Client: What is the target, and where does the binder sit?

Consultant: It is an alpha/beta hydrolase from Actinomycetes. The helical minibinder lies against its C-terminal helix, nearby strands and loops, and part of its N-terminal region. All structures and outcomes here are computed, by comparing predicted interfaces, rather than measured.

Client: The target sequence is: MLVTPSSRRFPQNLRQAPPGSRGPVRKRWQIVVAYVVIPGIDGSDERHWQSLWERQWGTSAVRIAPASWSEPDLGDWVEAVGRAYREAVRHDERVVLVAHSLGCWAAAAWLAGNPSSPVAGAFLVAPPDPHGPAFPSAAGTFLTVPARPLPCPALVVGSDDDPYCTPETAAGLADRWEAHWHLAGAYGHLNSASGLGAWPYGRELLDSLIR

The starting binder is: MRTRQERIEEKAWKFLVRLYINLRHPEAMEIALENFRRYPERDGIDDPADQEAAWQIIEREYRKAAAQ

Computed backbone of the complex, before any changes:
Amino acid sequence: MLVTPSSRRFPQNLRQAPPGSRGPVRKRWQIVVAYVVIPGIDGSDERHWQSLWERQWGTSAVRIAPASWSEPDLGDWVEAVGRAYREAVRHDERVVLVAHSLGCWAAAAWLAGNPSSPVAGAFLVAPPDPHGPAFPSAAGTFLTVPARPLPCPALVVGSDDDPYCTPETAAGLADRWEAHWHLAGAYGHLNSASGLGAWPYGRELLDSLIR
Amino acid sequence: MRTRQERIEEKAWKFLVRLYINLRHPEAMEIALENFRRYPERDGIDDPADQEAAWQIIEREYRKAAAQ
């Protein structure tokens, strides 16, 4: 990843806001959305980037609440996404799905079944390969979800050494979803063990979808 | 009353301001630029000729800023 020089942060010719603008340009142009947080199997612990972002987002974020994190059922998880979406849309009409691992498949399935529900973006981190040897055996109902074009802007983020999906397979999923593809480096499963903390780089990737 | 061209320029300018306020990494900026190409109606530009005109401004200014 290249670090840009400070001269690129806000070019001088762009600092003059259009006539009639109110307040500082920075504050006026901040993006405000609601978030649906969709963890994978066994959920996301308190050190997971999803959990850290959720704390930053406060009432703007809604985490799904499926019946079981350890015995995931596709129908239950899709309904949990729907319930969280309906809650999130009350906070802001612009809703972004923020999914990790198995949660990526729940998000994709919900989107496929709800193409008329407005979604500003789908952020799909580390989807597991449904045909790979490491796909969770407890998640068998998720094997029925096809990868088809998503009805919203989407980004798949993968990792070079993800034990659940090779970069080549994840890029292929992105292509079938007609989503953007980004390889983040060698960060394992992009979970709390990956050393990401609040993952400021990942937050920029998320923000790129909704700008 | 603004002309059509002035409205296009304003929308392109607003996109660029949002880009540089919220993003710092070139990879994230390139994704946002591609999303403008795919979904320009999200920036309030429905006419295809206006979309292309706005893109020409955005690409030119982005390339110019990147060269500095």
């Amino acid at each position: 990843m290249l670090v840009t020089p400070s001269s690129r942060r806000f070019p001088q010719n762009l600092r003059q806001a259009p006539p009639g603008s109110r307040g500082p340009v920075r504050k006026r142009w901040q993006i405000v959305v609601a978030y649906v947080v969709i963890p994978g199997i066994d959920g996301s612990d308190e050190r997971h980037w999803q959990s850290l972002w959720e704390r930053q987002w406060g009432t703007s974020a809604v985490r799904i609440a499926p019946a079981s994190w350890s015995e995931p059922d596709l129908g239950d998880w899709v309904e949990a996404v729907g319930r969280a979406y309906r809650e999130a849309v009350r906070h802001d009409e612009r809703v972004v799905l923020v999914a990790h691992s198995l949660g990526c498949w729940a998000a994709a399935a919900w989107l496929a079944g709800n193409p008329s529900s407005p979604v500003a973006g789908a952020f799909l981190v580390a989807p597991p390969d449904p045909h790979g040897p490491a796909f969770p055996s407890a998640a068998g109902t998720f094997l029925t979800v096809p990868a088809r074009p998503l009805p919203c802007p989407a980004l798949v983020v993968g990792s070079d050494d993800d034990p659940y999906c090779t970069p080549e397979t994840a890029a292929g999923l992105a292509d079938r979803w007609e989503a953007h593809w980004h390889l983040a480096g060698a960060y394992g499963h992009l979970n709390s063990a990956s050393g990401l903390g609040a993952w400021p780089y990942g937050r920029e990737l998320l923000d790129s979808l909704i700008r | 009353m603004r002309t059509r061209q002035e409205r296009i320029e304003e929308k392109a300018w607003k996109f660029l301001v949002r880009l540089y306020i919220n993003l710092r990494h070139p990879e994230a900026m390139e994704i946002a630029l591609e999303n403008f190409r795919r979904y320009p109606e999200r920036d309030g530009i429905d006419d295809p000729a206006d979309q292309e005109a706005a893109w020409q401004i955005i690409e030119r200014e982005y390339r110019k800023a990147a060269a500095q």

Binder L23 touches target E204, D207 and S208, and binder E34 hydrogen-bonds to target H180. How would a candidate with L23A and E34D fare?

Consultant: Likely far worse than the start, with no reliable placement. Shorter side chains may fall short of their partners, though either substitution could be responsible.

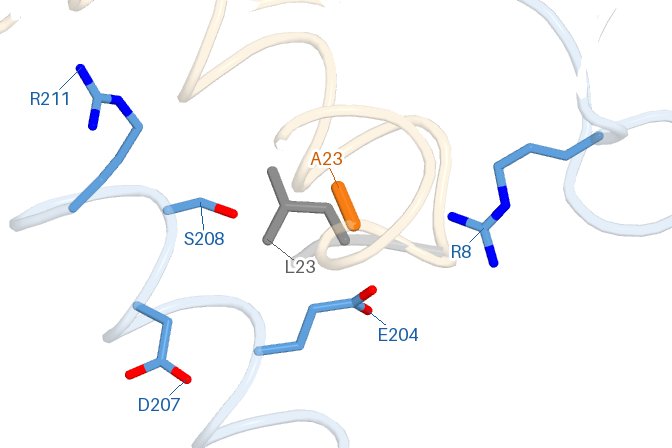
L23A near target E204, D207 and S208, with the old side chain gray, the new one orange and target residues blue. Here and below, any dashes link polar atoms that lie close in one sampled model; the text follows the consensus of the predictions, so the two can differ.

Client: Sort L23F, at that same loop position: stronger, weaker or unchanged?

Consultant: Predicted stronger, so it becomes the current lead. F23 keeps the same partners, perhaps covering them more fully with its ring. The binder shifts, its I31 reaching target H182 and its K14 leaving target W29.

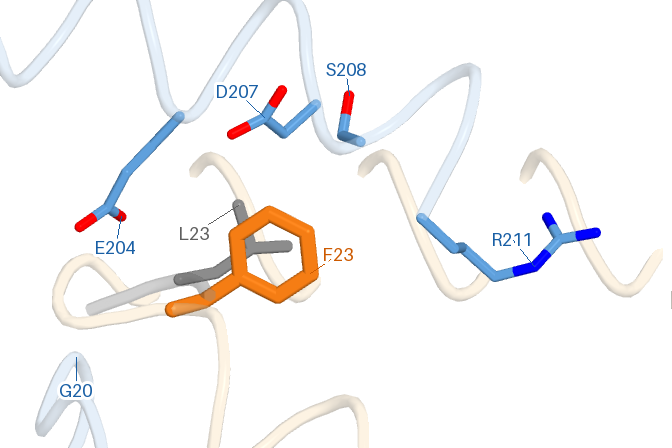
L23F beside target E204, D207 and S208.

Client: In the binder's loops, H25 touches target Y201 and hydrogen-bonds through its backbone to target E204, while R42 meets target A120 and P153. Does H25N with R42I affect binding?

Consultant: It seems to: predicted binding weakens sharply, and no dependable pose emerges. Losing histidine's ring, or arginine's hydrogen bond to the target A120 backbone, could explain it.

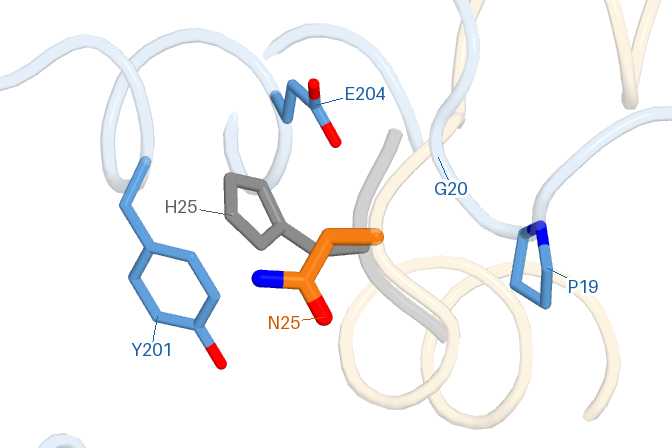
H25N laid onto the earlier pose, near target Y201 and E204.

Client: E27, in the binder's second helix, rests against target H182 and Y201. E27Y: keep or toss?

Consultant: Toss; modelled binding is far worse. Tyrosine adds target L205, but the binder moves: its I31 loses target H182, and its W13 trades target P11 for P18. The ring may push neighbours out of position.

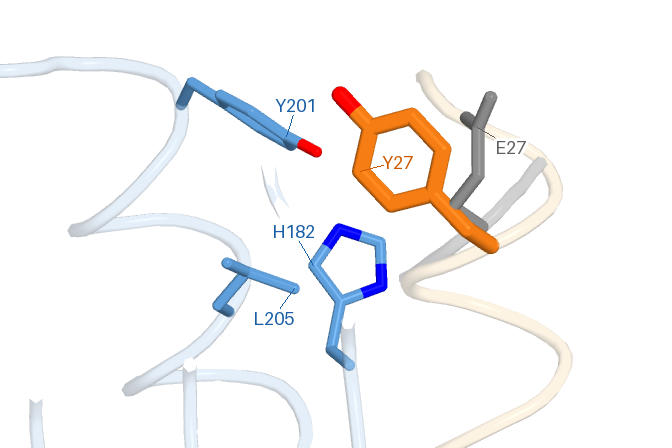
E27Y among target H182, Y201 and L205.

Client: Binder E6 grazes target S7 and R8, and binder A28 sits against target E204. How would E6Q with A28E fare?

Consultant: Likely far worse than the current lead, without a settled pose. I suspect A28E, which puts a larger, negative side chain beside a glutamate, but it isn't isolated.

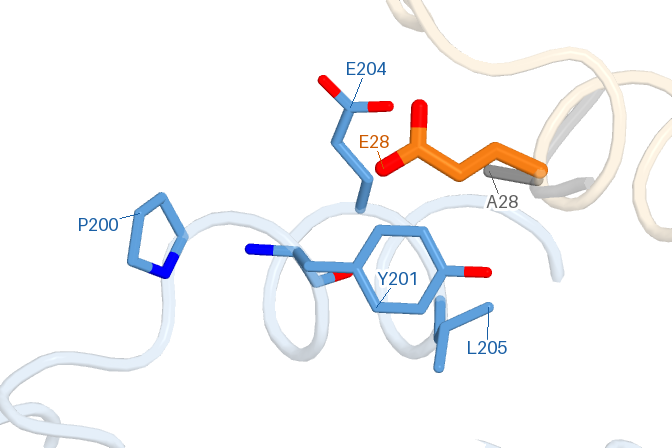
A28E laid onto the earlier pose, near target Y201, E204 and L205.

Client: In the binder's first helix, W13 touches target F10 and P11, while K14 has no steady partner. Is W13A with K14E stronger, weaker or unchanged?

Consultant: Stronger in the prediction, so both join L23F in the current lead. A13 retains target F10, and E14 forms a salt bridge with target R28 and touches W29. The pose shifts, bringing binder L16 and Y20 onto target P11, and binder E61 onto target F10. Charge pairing, reduced bulk or both may help.

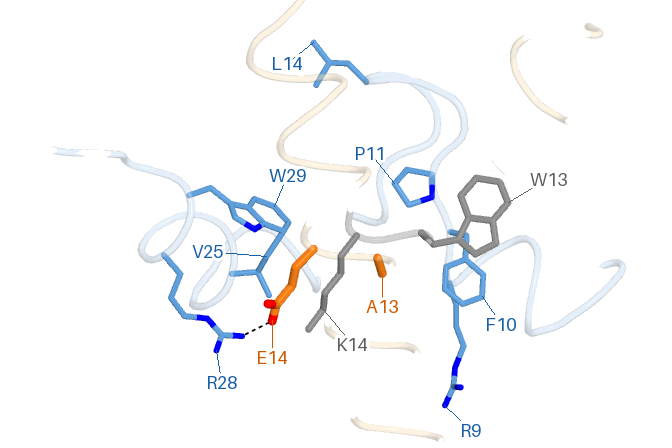
W13A and K14E with target F10, P11, R28 and W29.

Client: Binder F23 covers target E204, D207 and S208, and binder Y39 leans on target P153. Tell me whether F23L with Y39I matters.

Consultant: It appears to: expected binding drops steeply, and placement becomes uncertain. This undoes an earlier gain and removes an aromatic ring from a proline, often a favorable pairing. Both may contribute.

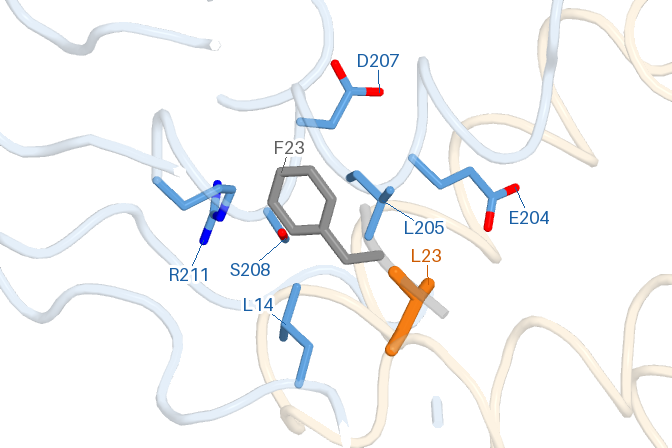
F23L beside target E204, D207 and S208.

Client: Binder E14 pairs with target R28, and binder Y20 lies along target P11 through L14. Keep or toss E14P with Y20V?

Consultant: Toss; predicted binding worsens greatly, with no convincing arrangement. Proline removes the charge and may distort the first helix, while valine probably cannot span the stretch tyrosine covers.

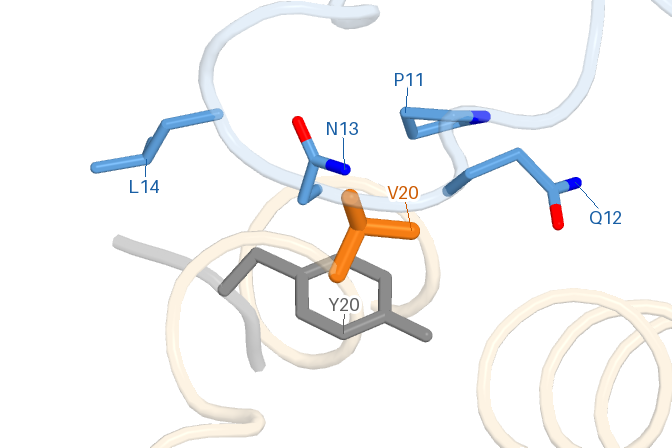
Y20V laid onto the earlier pose, along target P11, Q12, N13 and L14.

Client: Binder I31, in the second helix, nestles among target L155, H180, H182 and S208. How would I31F do?

Consultant: Likely far worse, with no trustworthy pose. Phenylalanine is also hydrophobic, so shape is the probable trouble: this enclosed spot seems too tight for the ring.

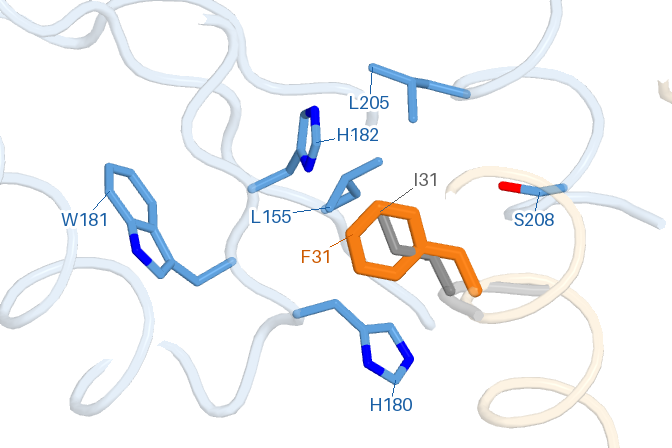
I31F among target L155, H180, H182 and S208.

Client: Binder K11 has no steady partner, and R60, in its third helix, only brushes target F10. Where would you sort K11S with R60H?

Consultant: Under no predicted change, so the current lead stays. Neither new residue holds a target contact, suggesting both positions are peripheral.

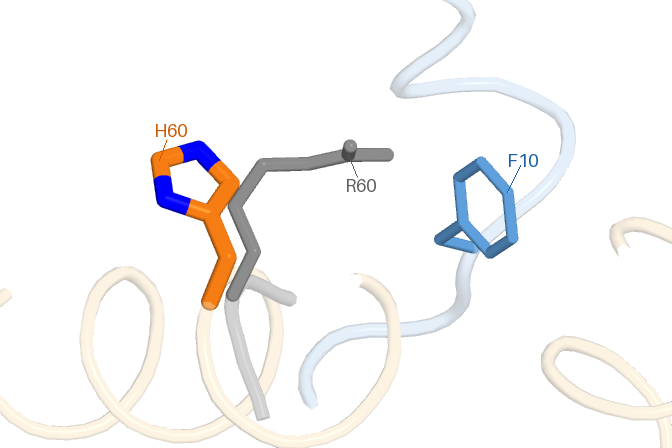
R60H near target F10.

Client: Binder E27 touches target H182, and binder R38 hydrogen-bonds to the target E178 backbone. Does E27W with R38W affect binding?

Consultant: It seems to: modelled binding weakens. W27 reaches target H182, Y201, E204 and L205, and W38 meets target A179 and H180. But the hydrogen bond goes, and the shifted first helix loses contacts with target F10 and P11. As with E27Y, local bulk may cost contacts elsewhere.

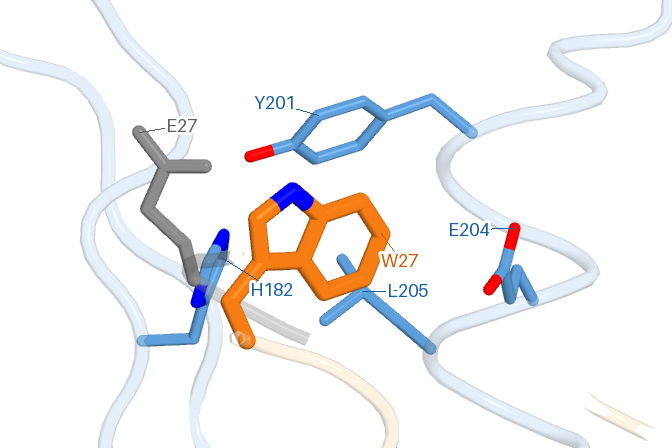
E27W among target H182, Y201, E204 and L205.

Client: Binder I21, late in the first helix, touches target L14 and W29. I21F: keep or toss?

Consultant: Either; predicted binding is about the same, and I21 stays. Phenylalanine retains only target W29. Target R211 gains a salt bridge with binder D43 and loses binder N22, so the changes may offset each other.

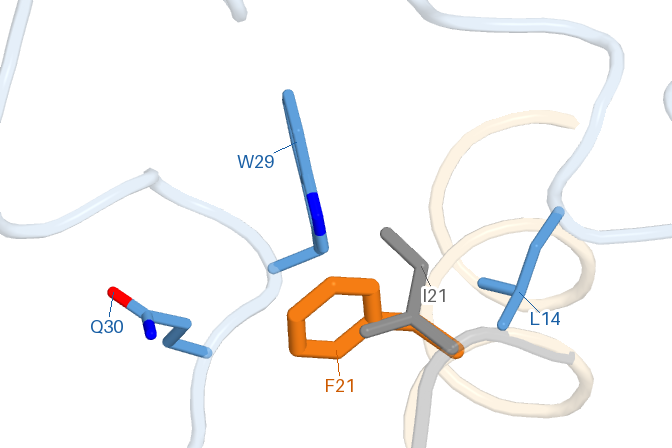
I21F near target L14 and W29.

Client: Binder L16 contacts target F10 and P11, and binder Y39 meets target P153. How would L16Y with Y39I fare?

Consultant: Likely far worse, lacking a clear docking position. Tyrosine may crowd the target's N-terminal loop. Y39I is now shared by two poor candidates, which is suggestive, though neither isolates it.

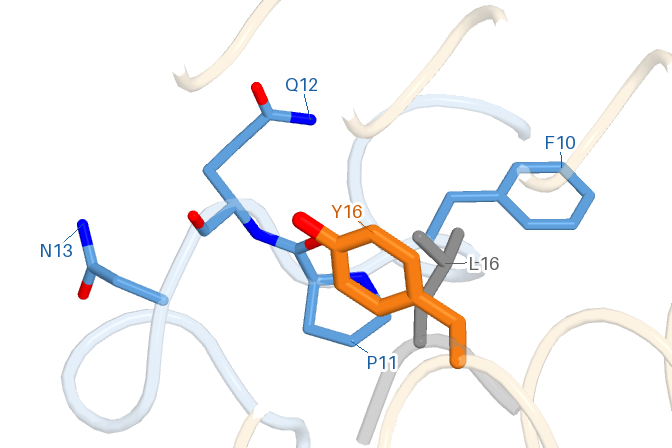
L16Y laid onto the earlier pose, near target F10 and P11.

Client: Binder E9 touches target F10, and binder F23 lies over target E204, D207 and S208. Is E9G with F23R stronger, weaker or unchanged?

Consultant: Predicted much weaker, with the pose unresolved. Arginine might seem suited to those acids, but flat, nonpolar packing may matter more. Glycine could also loosen the first helix.

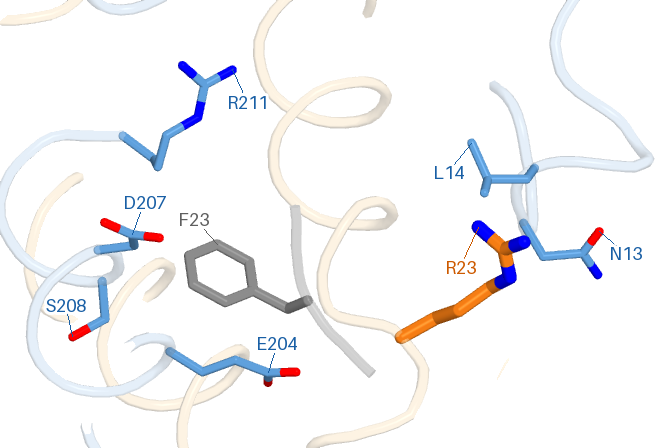
F23R laid onto the earlier pose, near target E204, D207 and S208.

Client: Binder A32, in the second helix, sits against target S208. Does A32N make a difference?

Consultant: Apparently so: computed binding falls sharply, and no reliable complex emerges. The two helices probably approach too closely here for a larger, polar side chain.

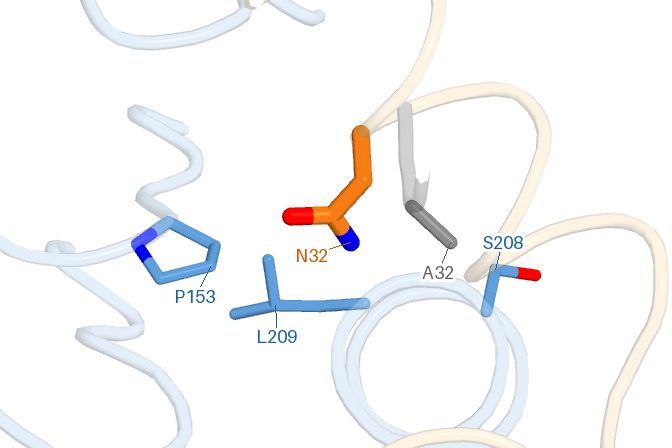
A32N near target P153, S208 and L209.

Client: Binder F15 has no steady target contact, while binder E34 rests on target H180. Keep or toss F15N with E34H?

Consultant: Toss; expected binding is far worse, with no firm placement. Histidine may suit H180 less than glutamate does. Interface contacts can't explain any effect of F15N, though it might disturb the binder's fold.

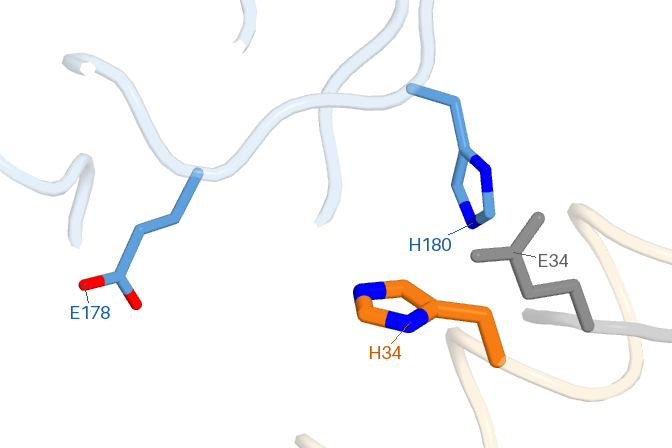
E34H near target E178 and H180.

Client: Binder V17 touches target P11 and W29, and binder R38 bonds to the target E178 backbone. How would V17Y with R38L compare?

Consultant: Likely far below the current lead, its position uncertain. Tyrosine may overfill valine's space, and leucine's side chain cannot make the hydrogen bond. Their shares can't be separated.

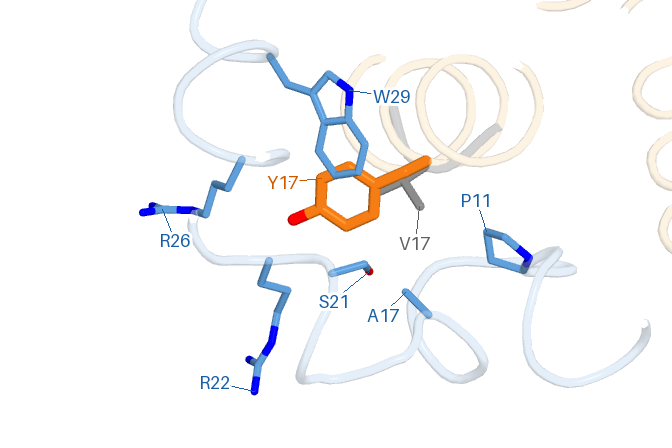
V17Y laid onto the earlier pose, near target P11 and W29.

Client: Returning to binder I21, against target L14 and W29, how would you sort I21K?

Consultant: No real change is predicted, so the current lead stands. Lysine only skims W29, and binder E9, L16 and V17 each lose a contact. The contacts don't explain this tolerance, though I21F also suggests a permissive position.

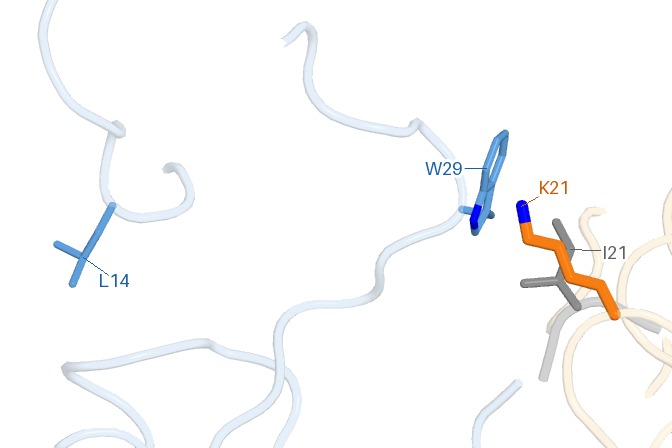
I21K near target L14 and W29.

Client: Which design is best overall?

Consultant: The one carrying W13A, K14E and L23F, predicted to bind far better than the start: MRTRQERIEEKAAEFLVRLYINFRHPEAMEIALENFRRYPERDGIDDPADQEAAWQIIEREYRKAAAQ

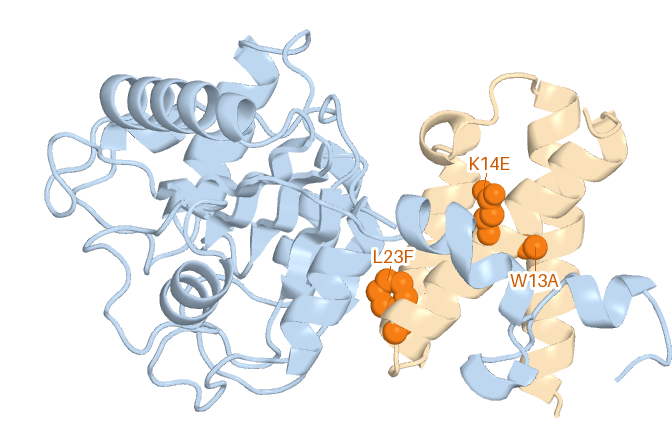
The final complex, with the target pale blue, the binder pale orange and side chains that differ from the start as orange spheres.

Client: So what does this target want from a binder?

Consultant: The predictions favor a close fit along the target's C-terminal helix and neighbouring strands. On the binder, that means phenylalanine at 23, isoleucine rather than a ring at 31, and a small alanine at 32. Paired substitutions suggest, less firmly, keeping binder A28 small, H25 and Y39 for ring packing, and R38 and R42 for hydrogen bonds to the target backbone.

Toward the target's N-terminal region, they favor binder A13 together with E14, whose charge complements target R28. Binder L16, V17 and Y20 supply the surrounding packing, while its positions 11, 21 and 60 tolerate the substitutions tried.

They disfavor aromatics at binder position 27, bulk in tight spots and, probably, proline or glycine in the first helix. Extra contacts at one residue can come with weaker predicted binding when the rest of the binder shifts.